The target is the transcriptional regulatory protein RcsB factor (DNA binding protein.6A).

Target sequence: MTNEVIWTKLVLERFVQLANLTEEEEIVIRTLAAGWSRVKQAMELNISISGIDRIISRLRKKYDEVQRLDPILPPRKRSVYGRNPEETRE

Starting nanobody binder, numbered sequentially along the chain: QVKLEESGGGLVQAGGSLRLSCAASGRSISTFTVGWFRQTPGKERELVAAIRWRDGSTHYADSVKGRFTISRDNAKSTVYLQMNSLKPEDTAVYYCAALDSPSNDLYWGPGTQVTVSS

All structures and effects on binding described here are computed, not measured.

Is the G35F + H59Y variant a stronger or weaker binder than its parent, the starting sequence, where G35 in CDR1 grazes target M43 and H59 in CDR2 rests against target N46?

Prediction: Much weaker. The variant has no reliable modelled pose. A ring in place of glycine may crowd the interface, but the effects of the two changes cannot be separated.

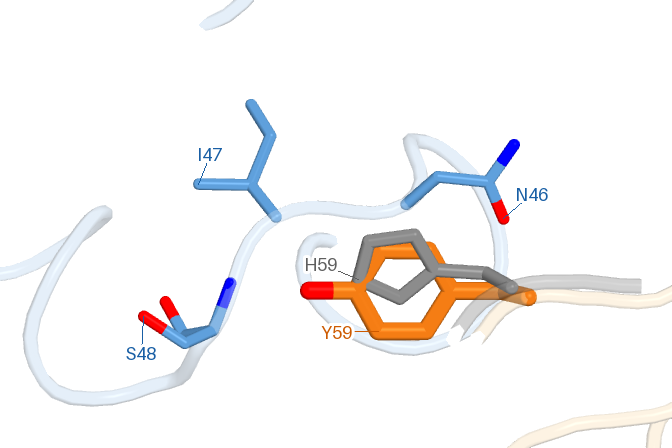
H59Y is overlaid on the parent's pose near target N46, I47 and S48, with the old side chain gray, the new one orange and target residues blue. These views use one predicted model apiece and draw its polar contacts as dashes; the text follows the consensus of the predictions, so the two can differ.

Imagine a binder that differs from the parent sequence only by R52Y, replacing a CDR2 arginine that forms a salt bridge and a backbone hydrogen bond with target E44. How would its affinity compare?

Prediction: Far lower. No dependable complex emerges, plausibly because tyrosine cannot supply the positive charge that suits this glutamate.

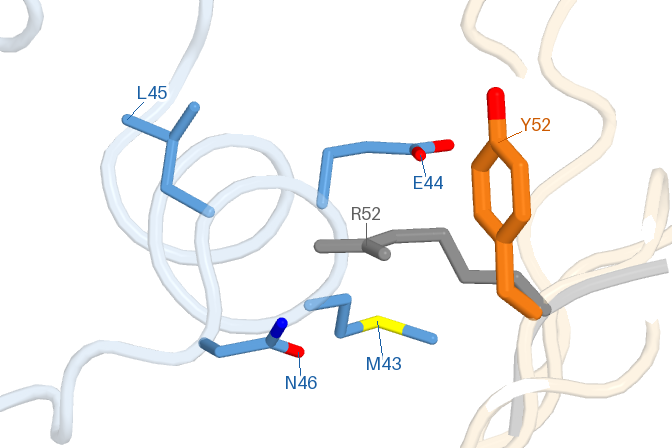
R52Y is overlaid on the parent's pose near target M43, E44, L45 and N46.

Would you keep or drop L99Y, which replaces a CDR3 leucine nestled against target K40, M43 and E44?

Prediction: Drop it; binding suffers. The binder's placement becomes uncertain. A broad, rigid ring may fit poorly where leucine sits.

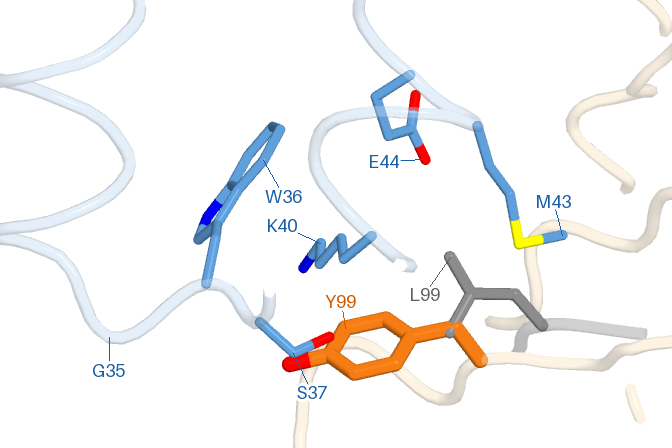
L99Y is shown with target residues including W36, K40, M43 and E44.

True or false: S101A would outperform the parent sequence, whose CDR3 serine hydrogen-bonds to target E44 and, through its backbone, to target K40.

Prediction: False, the two would roughly tie, so serine stays. Alanine retains the backbone bond and loses the one to target E44, which therefore seems dispensable.

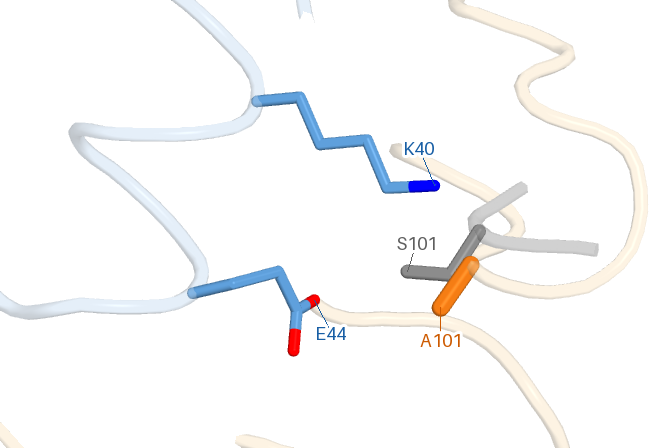
S101A is shown with target K40 and E44.

Does the nanobody bind better with A97I, which enlarges a CDR3 alanine lying against target M43?

Prediction: No, worse. The variant cannot be placed with confidence. There may be too little room here for a branched side chain.

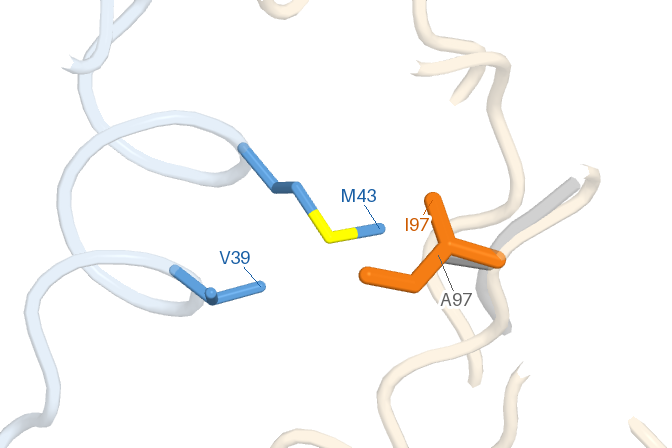
A97I is overlaid on the parent's pose near target V39 and M43.

Is the L106F variant a stronger or weaker binder than the parent sequence, where this CDR3 leucine leans on target V39?

Prediction: Weaker. No trustworthy pose is found. Both side chains are hydrophobic, so the ring's size or shape is the likelier problem.

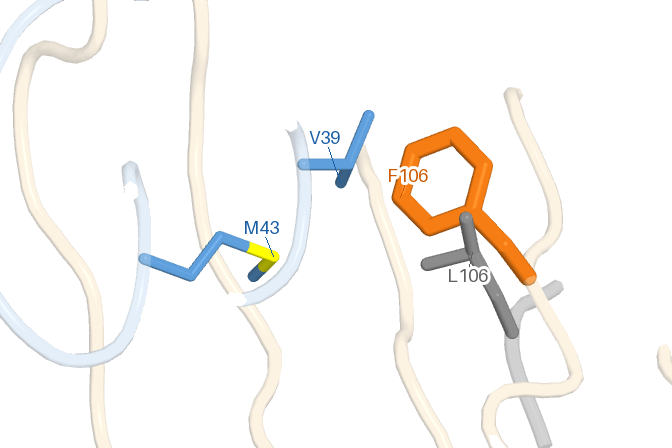
L106F is shown with target V39 and M43.

Imagine changing the parent sequence only by T33I, at a CDR1 threonine that touches target M43 and hydrogen-bonds to target E44. How would affinity compare?

Prediction: Higher, and this variant becomes the parent sequence. Isoleucine gives up the hydrogen bond but packs against both residues, suggesting that nonpolar contact is worth more here. The binder's framework E46 also gains contact with target I49 and hydrogen bonds to the backbone of target I49 and S50.

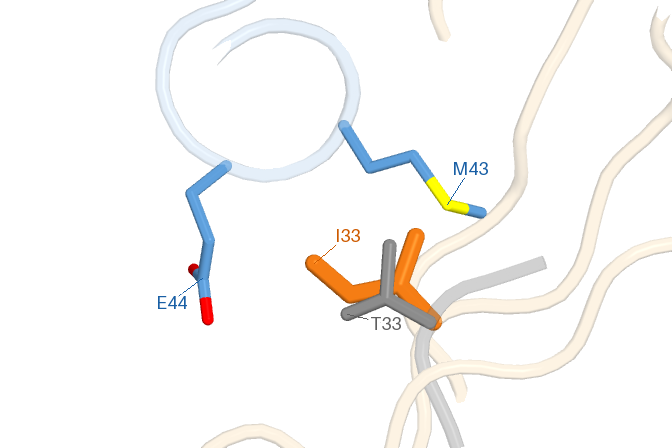
T33I is shown with target M43 and E44.

Would you keep or drop I33T + N104G? In the parent sequence, I33 lies against target M43 and E44, while N104 in CDR3 touches and hydrogen-bonds to target K40.

Prediction: Drop it; binding suffers greatly. Threonine only brushes target M43, and binder E46 loses its new contacts. Glycine bonds to target K40 through its backbone, and binder L106 now touches that lysine. Undoing T33I probably explains part of the loss, but glycine's share is not isolated.

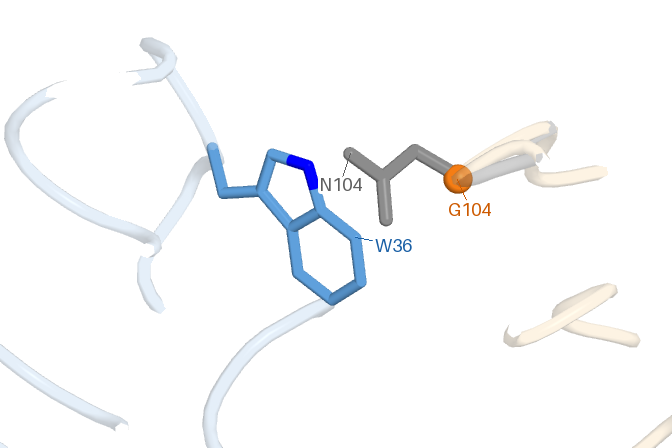
N104G is shown near target W36, with the parent overlaid on the variant's pose.

True or false: I33V would outperform the parent sequence, whose isoleucine contacts target M43 and E44.

Prediction: False, they would be about level, and isoleucine stays. Valine keeps only the contact with target M43, while binder F37 gains one with target A42. Nonpolar packing on the methionine appears to be what counts.

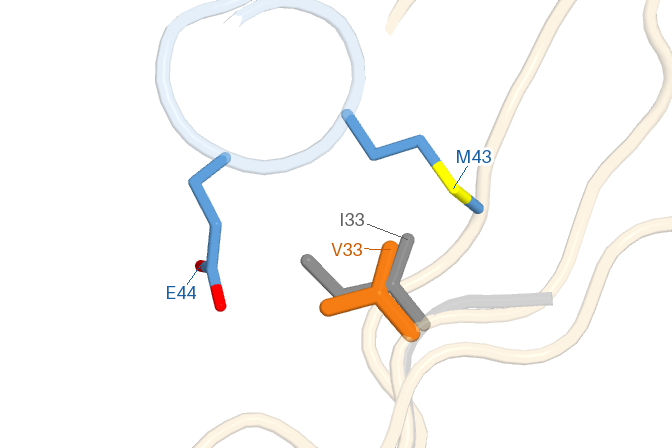
I33V is shown with target M43 and E44.

Does the nanobody bind better with L99K, replacing the leucine that now sits against target K40 and M43?

Prediction: No, worse. The binder adopts a different pose, with the lysine hydrogen-bonding to the backbone of target A42 and L45. A positive charge may be unwelcome in the original spot beside target K40.

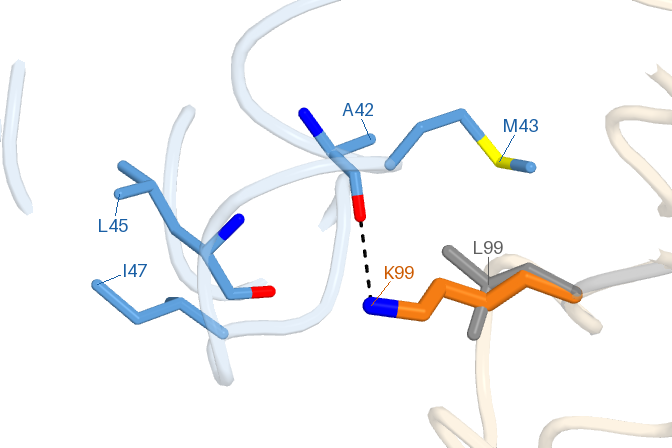
L99K is shown with target A42, M43, L45 and I47, with the parent overlaid on the variant's pose.

Is the N104F variant a stronger or weaker binder than the parent sequence, whose asparagine rests on target K40 and hydrogen-bonds to it?

Prediction: Much weaker. The complex has no well-defined arrangement. The phenyl ring cannot replace that hydrogen bond, and its bulk may also disturb the loop.

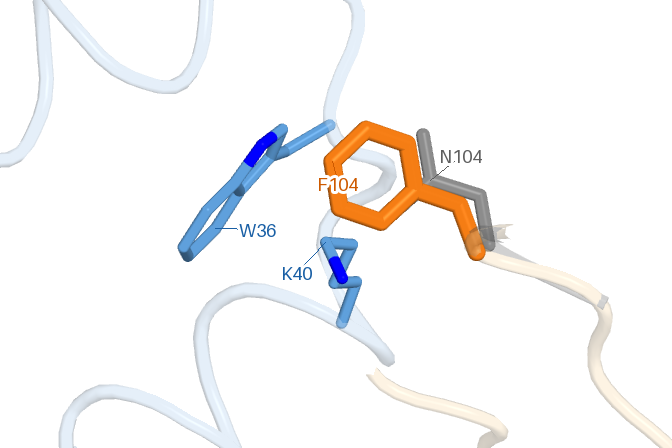
N104F is overlaid on the parent's pose near target W36 and K40.

Imagine a version differing from the parent sequence only by V34I, at a CDR1 valine that scarcely reaches target M43. How would its affinity compare?

Prediction: Roughly unchanged, so valine stays. Isoleucine makes equally little contact, and its extra carbon seems simply to be tolerated.

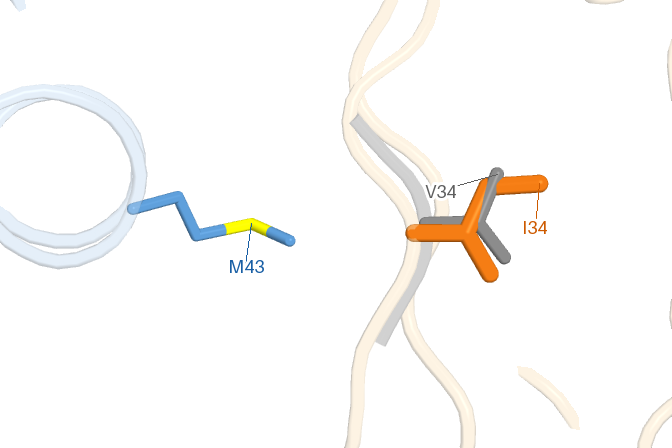
V34I is shown with target M43.

Would you keep or drop V34G, which removes the side chain of that same valine at the fringe of target M43?

Prediction: Drop it; binding falls sharply. Contact with target M43 stays marginal, and binder E46 no longer packs against target I49. These contacts hardly explain so large a loss. Valine or isoleucine may support the binder's fold in a way glycine cannot.

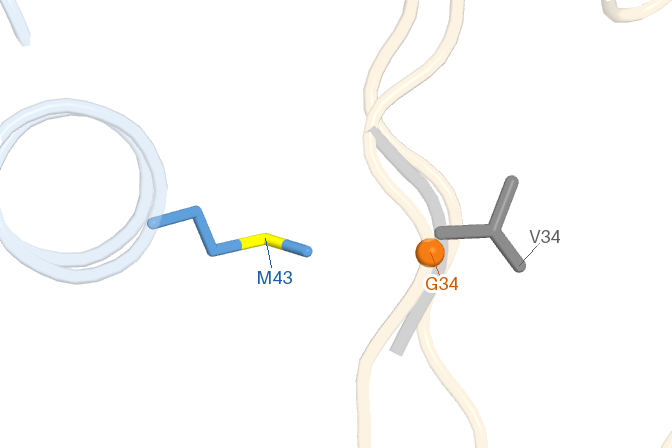
V34G is shown with target M43.

True or false: A50L would outperform the parent sequence, where this CDR2 alanine makes no consistent contact with the target.

Prediction: True, by a wide margin, and A50L joins T33I in the parent sequence. Leucine reaches target M43, probably filling space that alanine leaves empty. Binder R52 also gains hydrogen bonds to the backbone of target M43 and E44, and binder E46 gains contact with target S48.

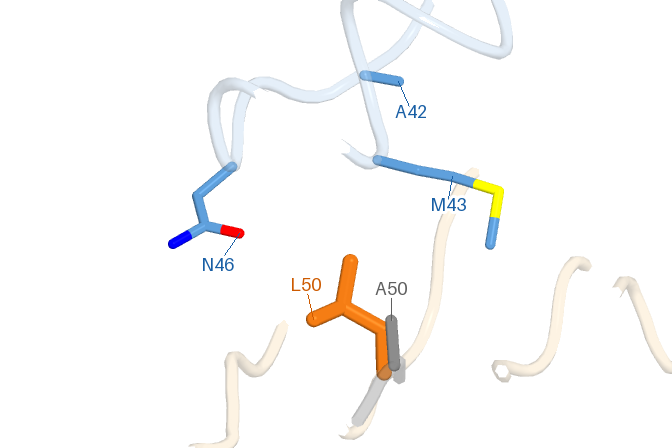
A50L is shown with target A42, M43 and N46.

Does the nanobody bind better with N104L, replacing the asparagine that both touches and hydrogen-bonds to target K40?

Prediction: No, far worse. No convincing pose results. Leucine is close to asparagine in size, so the loss of polarity, shared with N104F, is a likely cause.

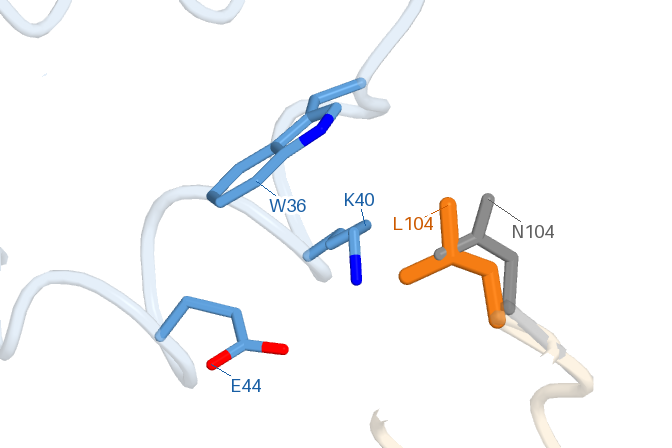
N104L is overlaid on the parent's pose near target W36, K40 and E44.

Is S101A + D105E a stronger or weaker binder than the parent sequence, in whose CDR3 S101 hydrogen-bonds to target E44 and D105 has no lasting target contact?

Prediction: Neither, about on par, and the changes are not carried forward. Alanine only skims target K40 and E44, and binder E105 finds no steady partner. The serine's hydrogen bond again looks expendable.

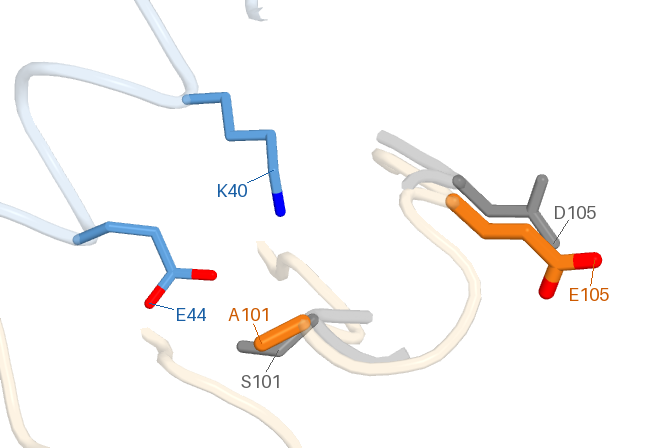
S101A + D105E is shown with target K40 and E44.

Imagine applying N104S + L106V to the parent sequence, where N104 touches and hydrogen-bonds to target K40 and L106 meets target V39. How would affinity compare?

Prediction: Higher, and both changes enter the parent sequence. The smaller residues preserve those contacts, although binder F37 loses touch with target V39. The loop may settle more comfortably, but the contacts do not explain the gain, and neither change can be credited alone.

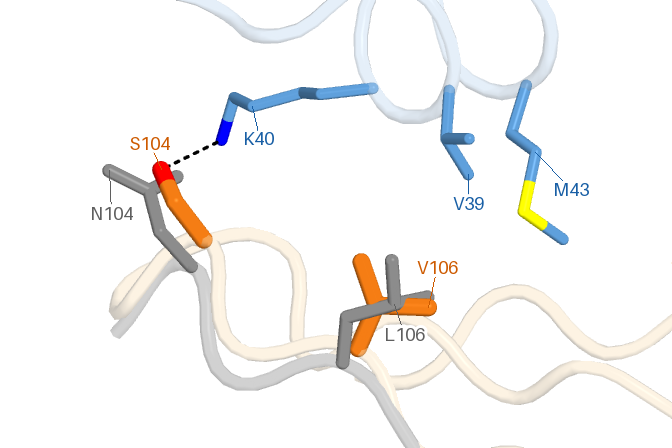
N104S + L106V is shown with target V39, K40 and M43.

Would you keep or drop L99P, which replaces the leucine packed against target K40, M43 and E44?

Prediction: Drop it; binding suffers badly. Proline still touches target K40 and M43 but not E44, and binder E46 loses its contacts with target S48 and I49. Binder D100 and S103 gain backbone bonds to target K40, and binder F37 regains target V39. Proline's constrained backbone may reshape CDR3 at the expense of the wider fit.

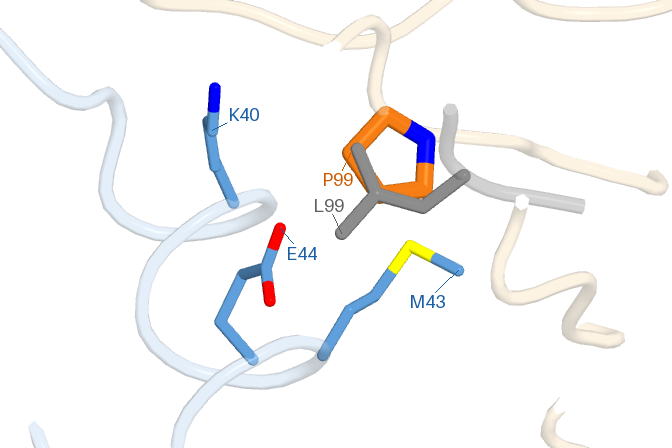
L99P is shown with target K40, M43 and E44.

The best design overall carries T33I + A50L + N104S + L106V. It has a confidently modelled interface and is predicted to bind far better than the starting nanobody.

Final sequence: QVKLEESGGGLVQAGGSLRLSCAASGRSISTFIVGWFRQTPGKERELVALIRWRDGSTHYADSVKGRFTISRDNAKSTVYLQMNSLKPEDTAVYYCAALDSPSSDVYWGPGTQVTVSS

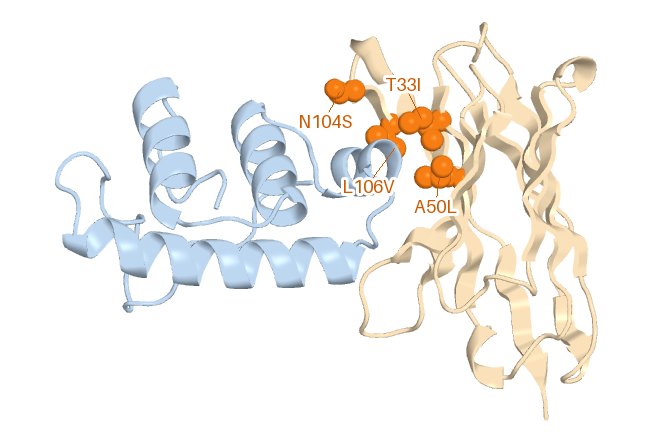
The final complex is shown with the target pale blue, the binder pale orange and side chains that differ from the start as orange spheres.

The predictions favor a binder that surrounds the target's helical M43 with well-fitted aliphatic side chains: isoleucine or valine at 33, leucine at 50 and 99, and a small alanine at 97. Beside target V39, they favor valine or leucine at binder position 106, with framework W108 also in contact.

Around this patch, they favor a small polar residue at 104, serine or asparagine, to hydrogen-bond with target K40, and arginine at 52, which in the final design bonds to target N46 and the backbone of target M43 and E44. The framework also takes part, with binder E44 pairing with target R38 and binder E46 engaging target S48, I49 and S50, though neither position is varied.

In the binder, the predictions argue against aromatic replacements at 52, 99, 104 and 106, leucine at 104, isoleucine at 97, lysine or proline at 99, and glycine at 34.